Shaping a minibinder for a Sulfitobacter phosphatase

The binder covers a stretch of strands, flanked by helices and loops, on a serine/threonine protein phosphatase from Sulfitobacter geojensis. Every structure and binding outcome here is a computer prediction, with no experiment behind it.

Target sequence: MQMPDAVTCLMGNHERMMRDFIDDPVGRVARWLRNGRLQALASYNIGRVRENSDAEELVEASLALEAALPEGMLHWLRNLPLQYQSGNVCVVHAAMDPHLAPQDQTRQTMLWGHNEFMSTPRTDGVWVVHGHTIVNEPQLHPQRISIDTGAYHTGRLTAAAIGPGTCVFI

Starting binder, 73 residues: SFAERLRERIRRALSYLRDSGDDDLRLVVQVPVPPEVAPELARRATSLEDIEDFLARVLARDGSDSSVFVFKR

Computed backbone of the complex, before any changes:
């Protein structure tokens, strides 16, 4: 599968969990199910997987899921970038540690969060745009742009149009 | 409807990017689609006409899933 240069999709925690389940169903099923991923399996008509399913059932489910994916989708999931950079702006699914440069961030932080992210501004001039943590209104804080306004729940989908010296919420 | 509101907001945002004429502009959008659907959304995003029909069918019916997309001209 090819994604055009004009569009980048970031790896999020759900994409990572799906990839991890396919690659290691026995070791990864508990986290995937705890995060409500039965709907993904149901979308592909894959069987009744539970945390206590035996290893053979889990391997069969992972193989069935892999076989049900459209051609190229697994390659796409494996190659999603964890971050996108343009100038001094960095985009990530969840968060960055405010004390680390973008290139030094961990997958755990970028996909799941960091306890200082929402409270401690960066001091290195990098602006971080993120989702995952739901806010009531789009936020433009020192070095942090929060765009997740809970679209599923609220009906408000927020976009940020970002250029040199500008940020417009839509 | 819920899906129509989300589709309209995405259309508005993409039109803003397109109409800007600004190659330095990046549009960051968190779209409520599950990961198994995100690749098709990315493919359709290069044609605004196709995105409406796709979104009518696929916008998340379970709010636990969303993907962050970055668009440029």
């Amino acid at each position: 599968m090819q994604m055009p240069d004009a569009v980048t999709c970031l790896m999020g925690n759900h994409e990572r969990m799906m990839r991890d389940f396919i690659d290691d169903p026995v070791g990864r099923v508990a986290r995937w199910l705890r995060n409500g991923r039965l709907q993904a399996l149901a979308s592909y008509n894959i069987g009744r997987v539970r945390e206590n399913s035996d290893a053979e059932e889990l391997v069969e489910a992972s193989l069935a899921l892999e076989a049900a994916l459209p051609e190229g989708m697994l390659h796409w999931l494996r190659n999603l970038p964890l971050q996108y950079q343009s100038g001094n702006v960095c985009v990530v699914h969840a968060a960055m540690d405010p004390h680390l440069a973008p290139q030094d961030q961990t997958r755990q932080t970028m996909l799941w969060g960091h306890n200082e992210f929402m409270s401690t501004p960066r001091t290195d001039g990098v602006w971080v745009v993120h989702g995952h943590t739901i806010v009531n209104e789009p936020q433009l804080h020192p070095q942090r742009i929060s765009i997740d306004t809970g679209a599923y729940h609220t009906g408000r989908l927020t976009a940020a149009a970002i250029g040199p010296g500008t940020c417009v919420f839509i | 409807s819920f899906a129509e509101r989300l589709r309209e907001r995405i259309r508005r945002a993409l039109s803003y990017l397109r109409d800007s004429g600004d190659d330095d502009l990046r549009l960051v959008v968190q779209v409520p689609v599950p990961p198994e659907v995100a690749p098709e959304l990315a493919r359709r995003a290069t044609s605004l006409e196709d995105i409406e029909d796709f979104l009518a069918r696929v916008l998340a019916r379970d709010g636990s899933d969303s993907s962050v997309f970055v668009f440029k001209r």

Each round mutates the working design, the best binder so far. Numbered residues belong to the binder unless marked as the target's.

P35, in helix 2, rests on target H14 and E15, while loop residue K72 forms a salt bridge with target D5. Would P35I+K72R outcompete the starting design? Plausibly not; the predictions are evenly matched. I35 trades target H14 for M18, and R72 loses the salt bridge with no evident net cost.

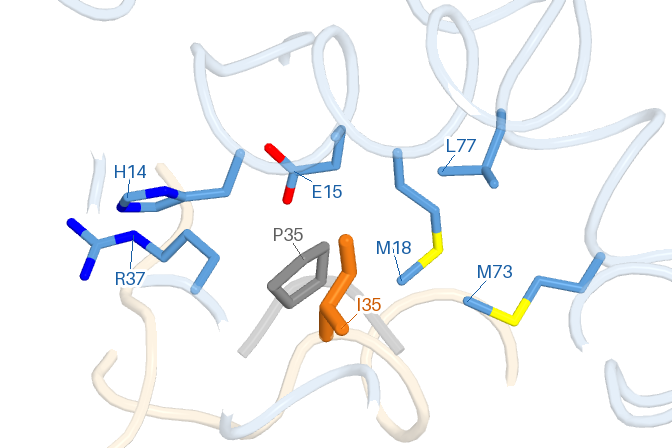
P35I near target H14, E15 and M18, with the old side chain gray, the new one orange and target residues blue. Dashes in these pictures mark polar contacts in a single prediction; the discussion ignores those that don't recur across predictions.

V70, in strand 2, lies against target Y84 and V91. Does changing it along with P35, in P35N+V70E, improve binding? No, predicted binding is far worse. N35 only grazes the target, and E70 keeps its backbone bond to target T8 but leaves target V91. Both add polarity, and a charge on this hydrophobic patch may be especially costly.

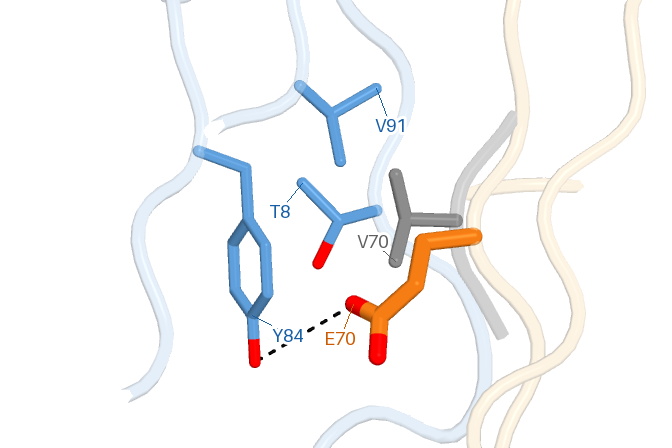
V70E beside target T8, Y84 and V91.

E36, in helix 2, contacts target A40 and Y44, and loop residue G63 brushes target Y152. Is E36I+G63A beneficial? No, it is predicted to be inconsequential. I36 meets target Y44, P70 and M73, and A63 makes a backbone hydrogen bond to target Y152, but the extra contact brings no evident gain.

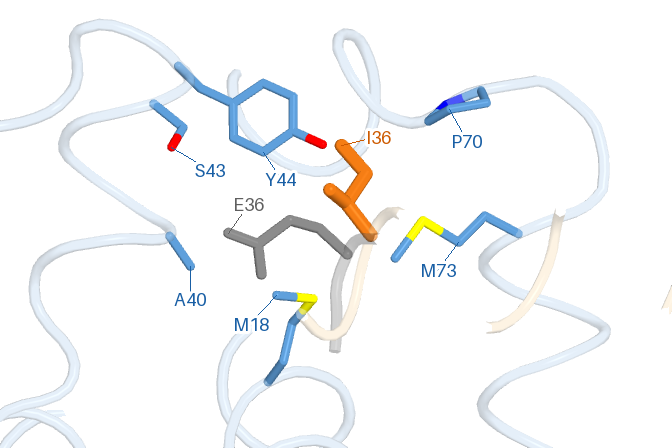
E36I near target Y44, P70 and M73.

P39 sits on target M1, M73 and W76, a turn beyond P35. Would P35I+P39Y bind any differently? Yes, more strongly in the prediction, and it becomes the working design. I35 adds target M18, M73 and W76 to its contacts. Y39 spreads over target P70, G72, M73 and W76 and hydrogen-bonds to the backbone of target E71. Larger side chains probably cover this hydrophobic patch better. P35I brought no gain earlier, which points toward Y39 or the combination.

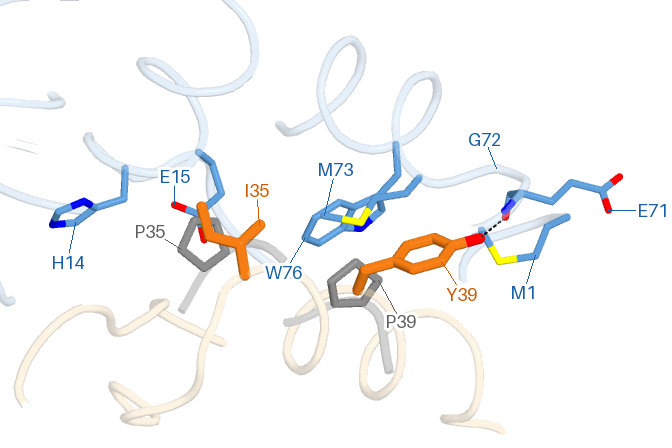
P35I+P39Y among target H14, E15, E71, M73 and W76.

V28, in strand 1, nestles against target V91, V129 and I147, while E36 now hydrogen-bonds to target Y44 and touches target M73. How does V28I+E36R alter recognition? Predicted recognition is unchanged. I28 additionally reaches target I162, and R36 leans on target Y44 without the hydrogen bond. Valine may already fill its site adequately.

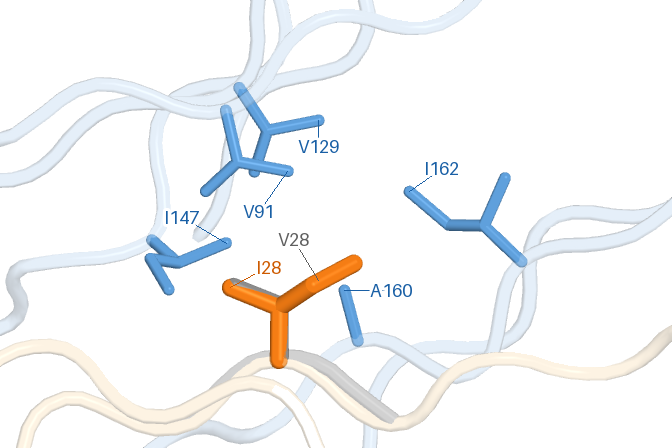
V28I among target V91, V129, I147 and I162.

R9, in helix 1, lies along target R156 and L157 and hydrogen-bonds to the latter's backbone. Would R9Y+E36K, which again replaces the partner of target Y44, outcompete the working design? Plausibly not; they are predicted to be level. Y9 keeps only its packing on target L157, and K36 touches target Y44, P70 and M73. Neither lost hydrogen bond seems essential.

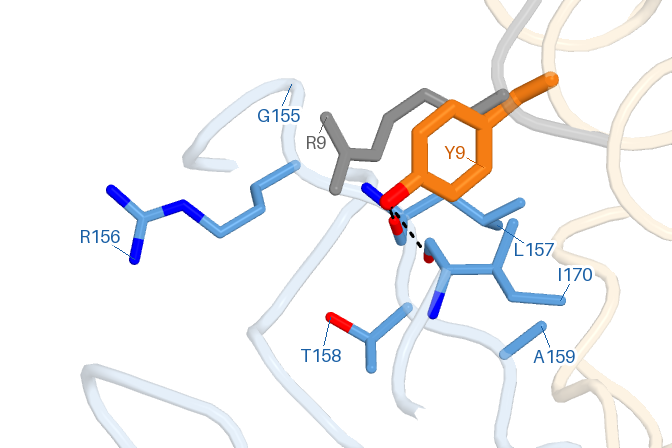
R9Y near target R156 and L157.

K72 now touches target D5 and A6 without a salt bridge, and E36 still bonds to target Y44. Does E36R+K72R improve binding? No, predicted binding stays about the same. R36 rests on target Y44 and P70, while R72 repeats the lysine's contacts, as suits a conservative exchange.

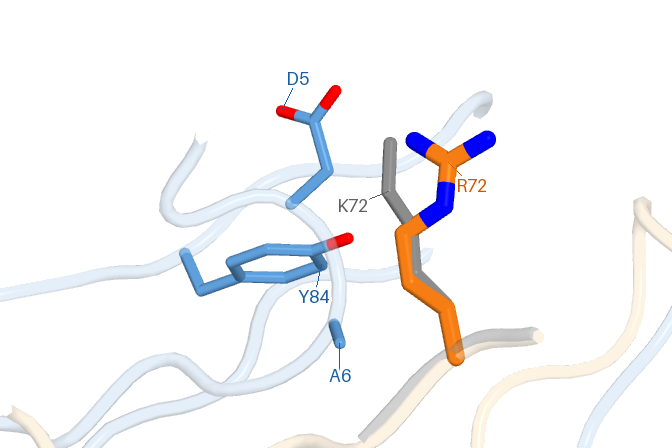
K72R beside target D5 and A6.

V68, in strand 2, meets target L10 through both backbone and side chain. Is it beneficial to change it together with E36, in E36R+V68L? Yes, the prediction favors this pair, and both mutations join the working design. L68 keeps the old contacts and extends to target V91, while R36 lies on target Y44 and M73. E36R gave no gain in other pairings, so fuller hydrophobic packing by leucine is the likelier cause, though it is never tested alone.

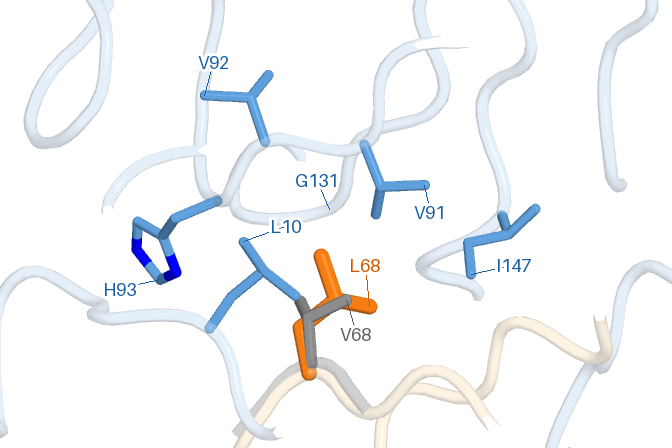
V68L near target L10 and V91.

Q30, in strand 1, now only skims target D148 and its surroundings, and loop residue T46 grazes target M3. Would Q30T+T46S bind any differently? No, essentially no differently in the prediction. T30 settles against target D148 and S46 has no stable contact. Both old side chains probably contribute little.

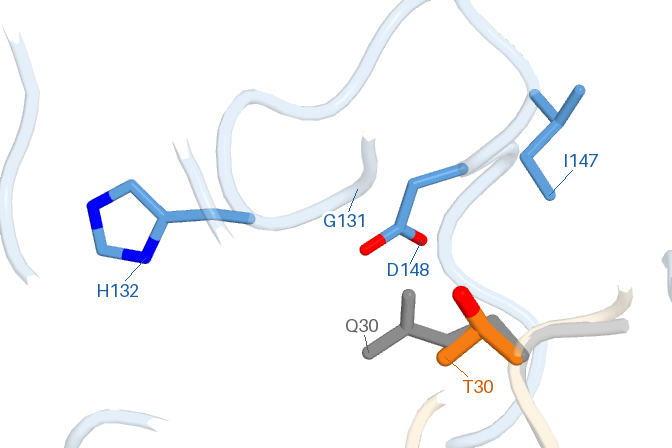
Q30T near target I147 and D148.

A13, in helix 1, touches target I170, and the backbone of G63 now bonds to target Y152. How does A13F+G63Y alter recognition? It is predicted to be unchanged. F13 adds target L157 and A159, and Y63 packs against target Y152. However, L6, R9 and Y16 each lose some contact, so the ring at 13 may simply displace its neighbors.

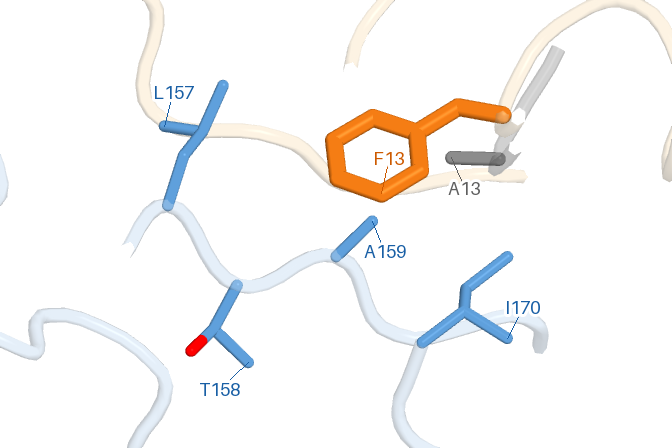
A13F against target L157, A159 and I170.

F2, in helix 1, rests on target Y152 and G155, and E40, in helix 2, brushes target P70. Would F2Y+E40Q outcompete the working design? Plausibly not; the prediction is a draw. Y2 hydrogen-bonds to the backbone of target A151 and Y152, while Q40 holds no lasting contact. The new bonds may merely replace bonds to water.

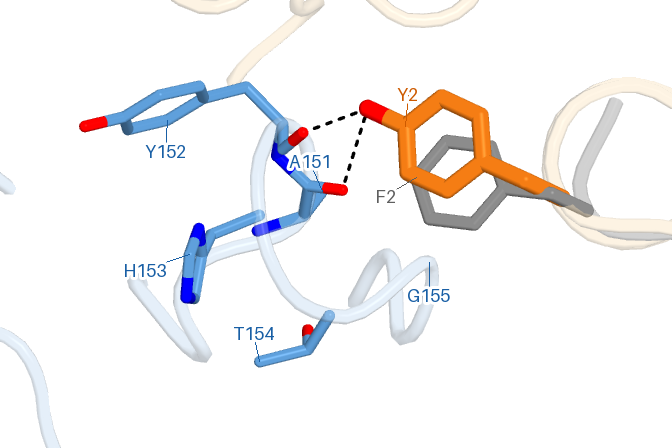
F2Y beside target A151, Y152 and G155.

Loop residue P32 sits on target L157, and A13 on target I170. Does A13Y+P32Y improve binding? No, predicted binding is worse. Y13 hydrogen-bonds to the backbone of target L157 and I170, and Y32 to target D148, yet F2 and L6 leave target G155 and Y16 leaves target V168. Two large rings may unseat helix 1, although similar losses were tolerated with A13F, so the contacts explain this only partly.

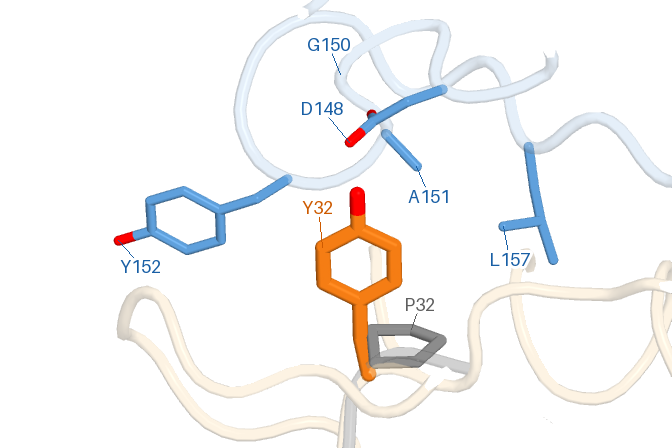
P32Y near target D148, A151, Y152 and L157.

R26, in strand 1, packs and hydrogen-bonds against target Y84, and I51, in helix 3, touches target V7. Is R26G+I51V beneficial? No, it is predicted to make little difference. G26 gives up target Y84 but retains the backbone bond to target I162, and V51 nearly loses contact. The backbone seems to be what matters at 26.

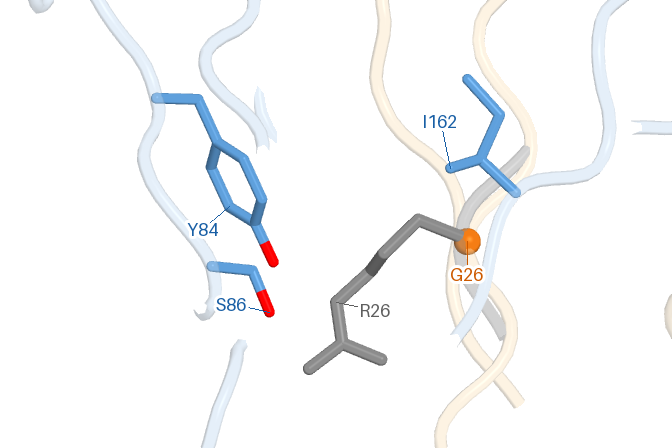
R26G near target Y84 and I162.

F2 lies on target Y152 and G155, and L68 on target L10 and V91. Would F2R+L68F bind any differently? No, predicted binding is essentially the same. R2 bonds to the backbone of target Y152, and F68 additionally reaches target H93, H130 and I147. There appears to be room for a ring at 68, but no evident reward.

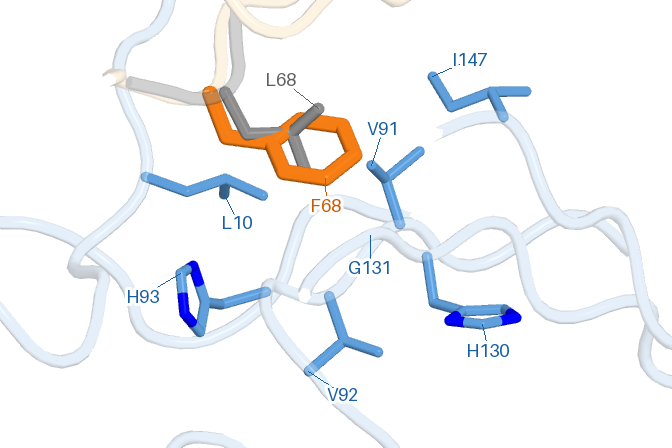
L68F among target L10, V91, H93, H130 and I147.

Y16, in helix 1, covers target A161, V168 and I170, and loop residue D24 touches target P164. How does Y16N+D24A alter recognition? Predicted recognition worsens sharply. A24 still meets target P164, but N16 makes no lasting contact. Uncovering that hydrophobic patch is the likelier cause, though the mutations are not separated.

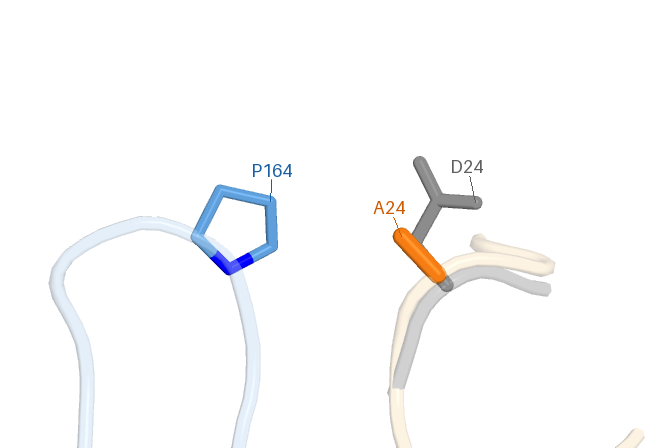
D24A beside target P164.

R26 engages target Y84, and P32 rests on target L157. Would R26K+P32E outcompete the working design? No, it is predicted to lose by a wide margin. K26 drops target Y84, but glycine did so without evident harm. Suspicion therefore falls on E32, which bonds to the backbone of target A151 and Y152 but puts a negative charge beside target D148, probably causing repulsion.

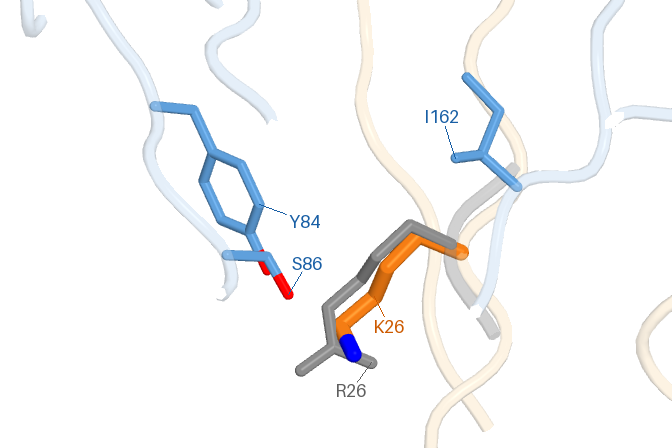
R26K near target Y84 and I162.

Q30 skims target I147 and D148, while loop residue D65 hydrogen-bonds to target H14 and forms a salt bridge with target R37. Does Q30I+D65G improve binding? No, predicted binding holds about steady. I30 packs against target I147 and D148, and G65 loses both polar links. Either those links add little or the new packing offsets them.

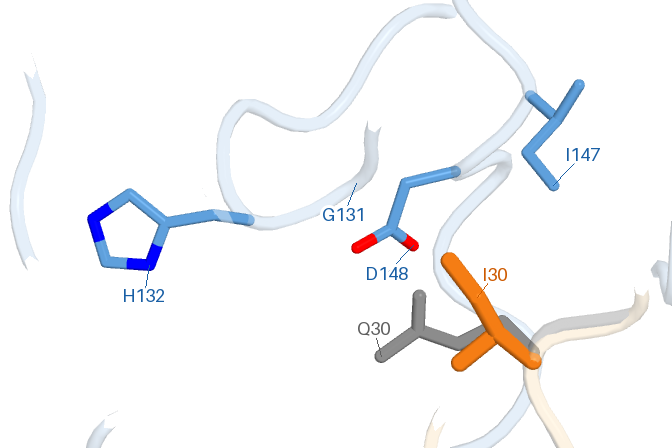
Q30I near target I147 and D148.

The best design overall carries P35I+E36R+P39Y+V68L. It is predicted to bind better than the start, with a confidently modelled interface.

Final sequence: SFAERLRERIRRALSYLRDSGDDDLRLVVQVPVPIRVAYELARRATSLEDIEDFLARVLARDGSDSSLFVFKR

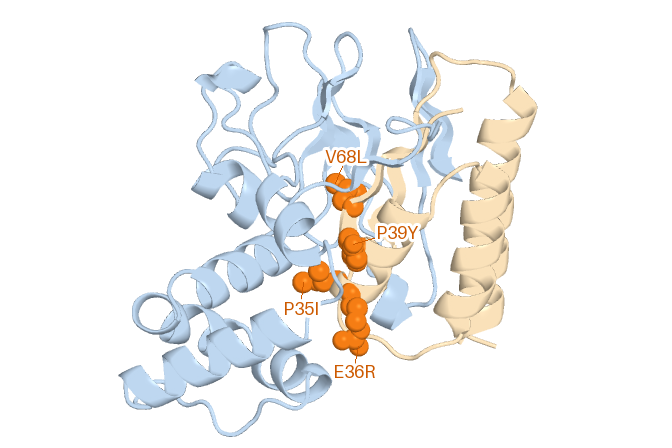
The final complex, with the target pale blue, the binder pale orange and side chains that differ from the start as orange spheres.

For this target, the predictions favor hydrophobic packing around two backbone-paired strands. Binder positions 26 and 28 pair with target I162 and A160, and positions 68, 70 and 72 with target L10, T8 and A6. The favored side chains are valine or isoleucine at 28, leucine or phenylalanine at 68, and valine at 70. Tyrosine at 16 covers target A161, V168 and I170, while isoleucine at 35 and tyrosine at 39 cover target M73 and W76.

Positions 2, 9, 26, 30, 36, 63, 65 and 72 appear tolerant, and extra hydrogen bonds alone promise little. The predictions argue against a small polar residue at 16, asparagine at 35 with glutamate at 70, an acid at 32 beside target D148, and tyrosines at both 13 and 32. Because every mutation comes paired with another, each preference remains an inference.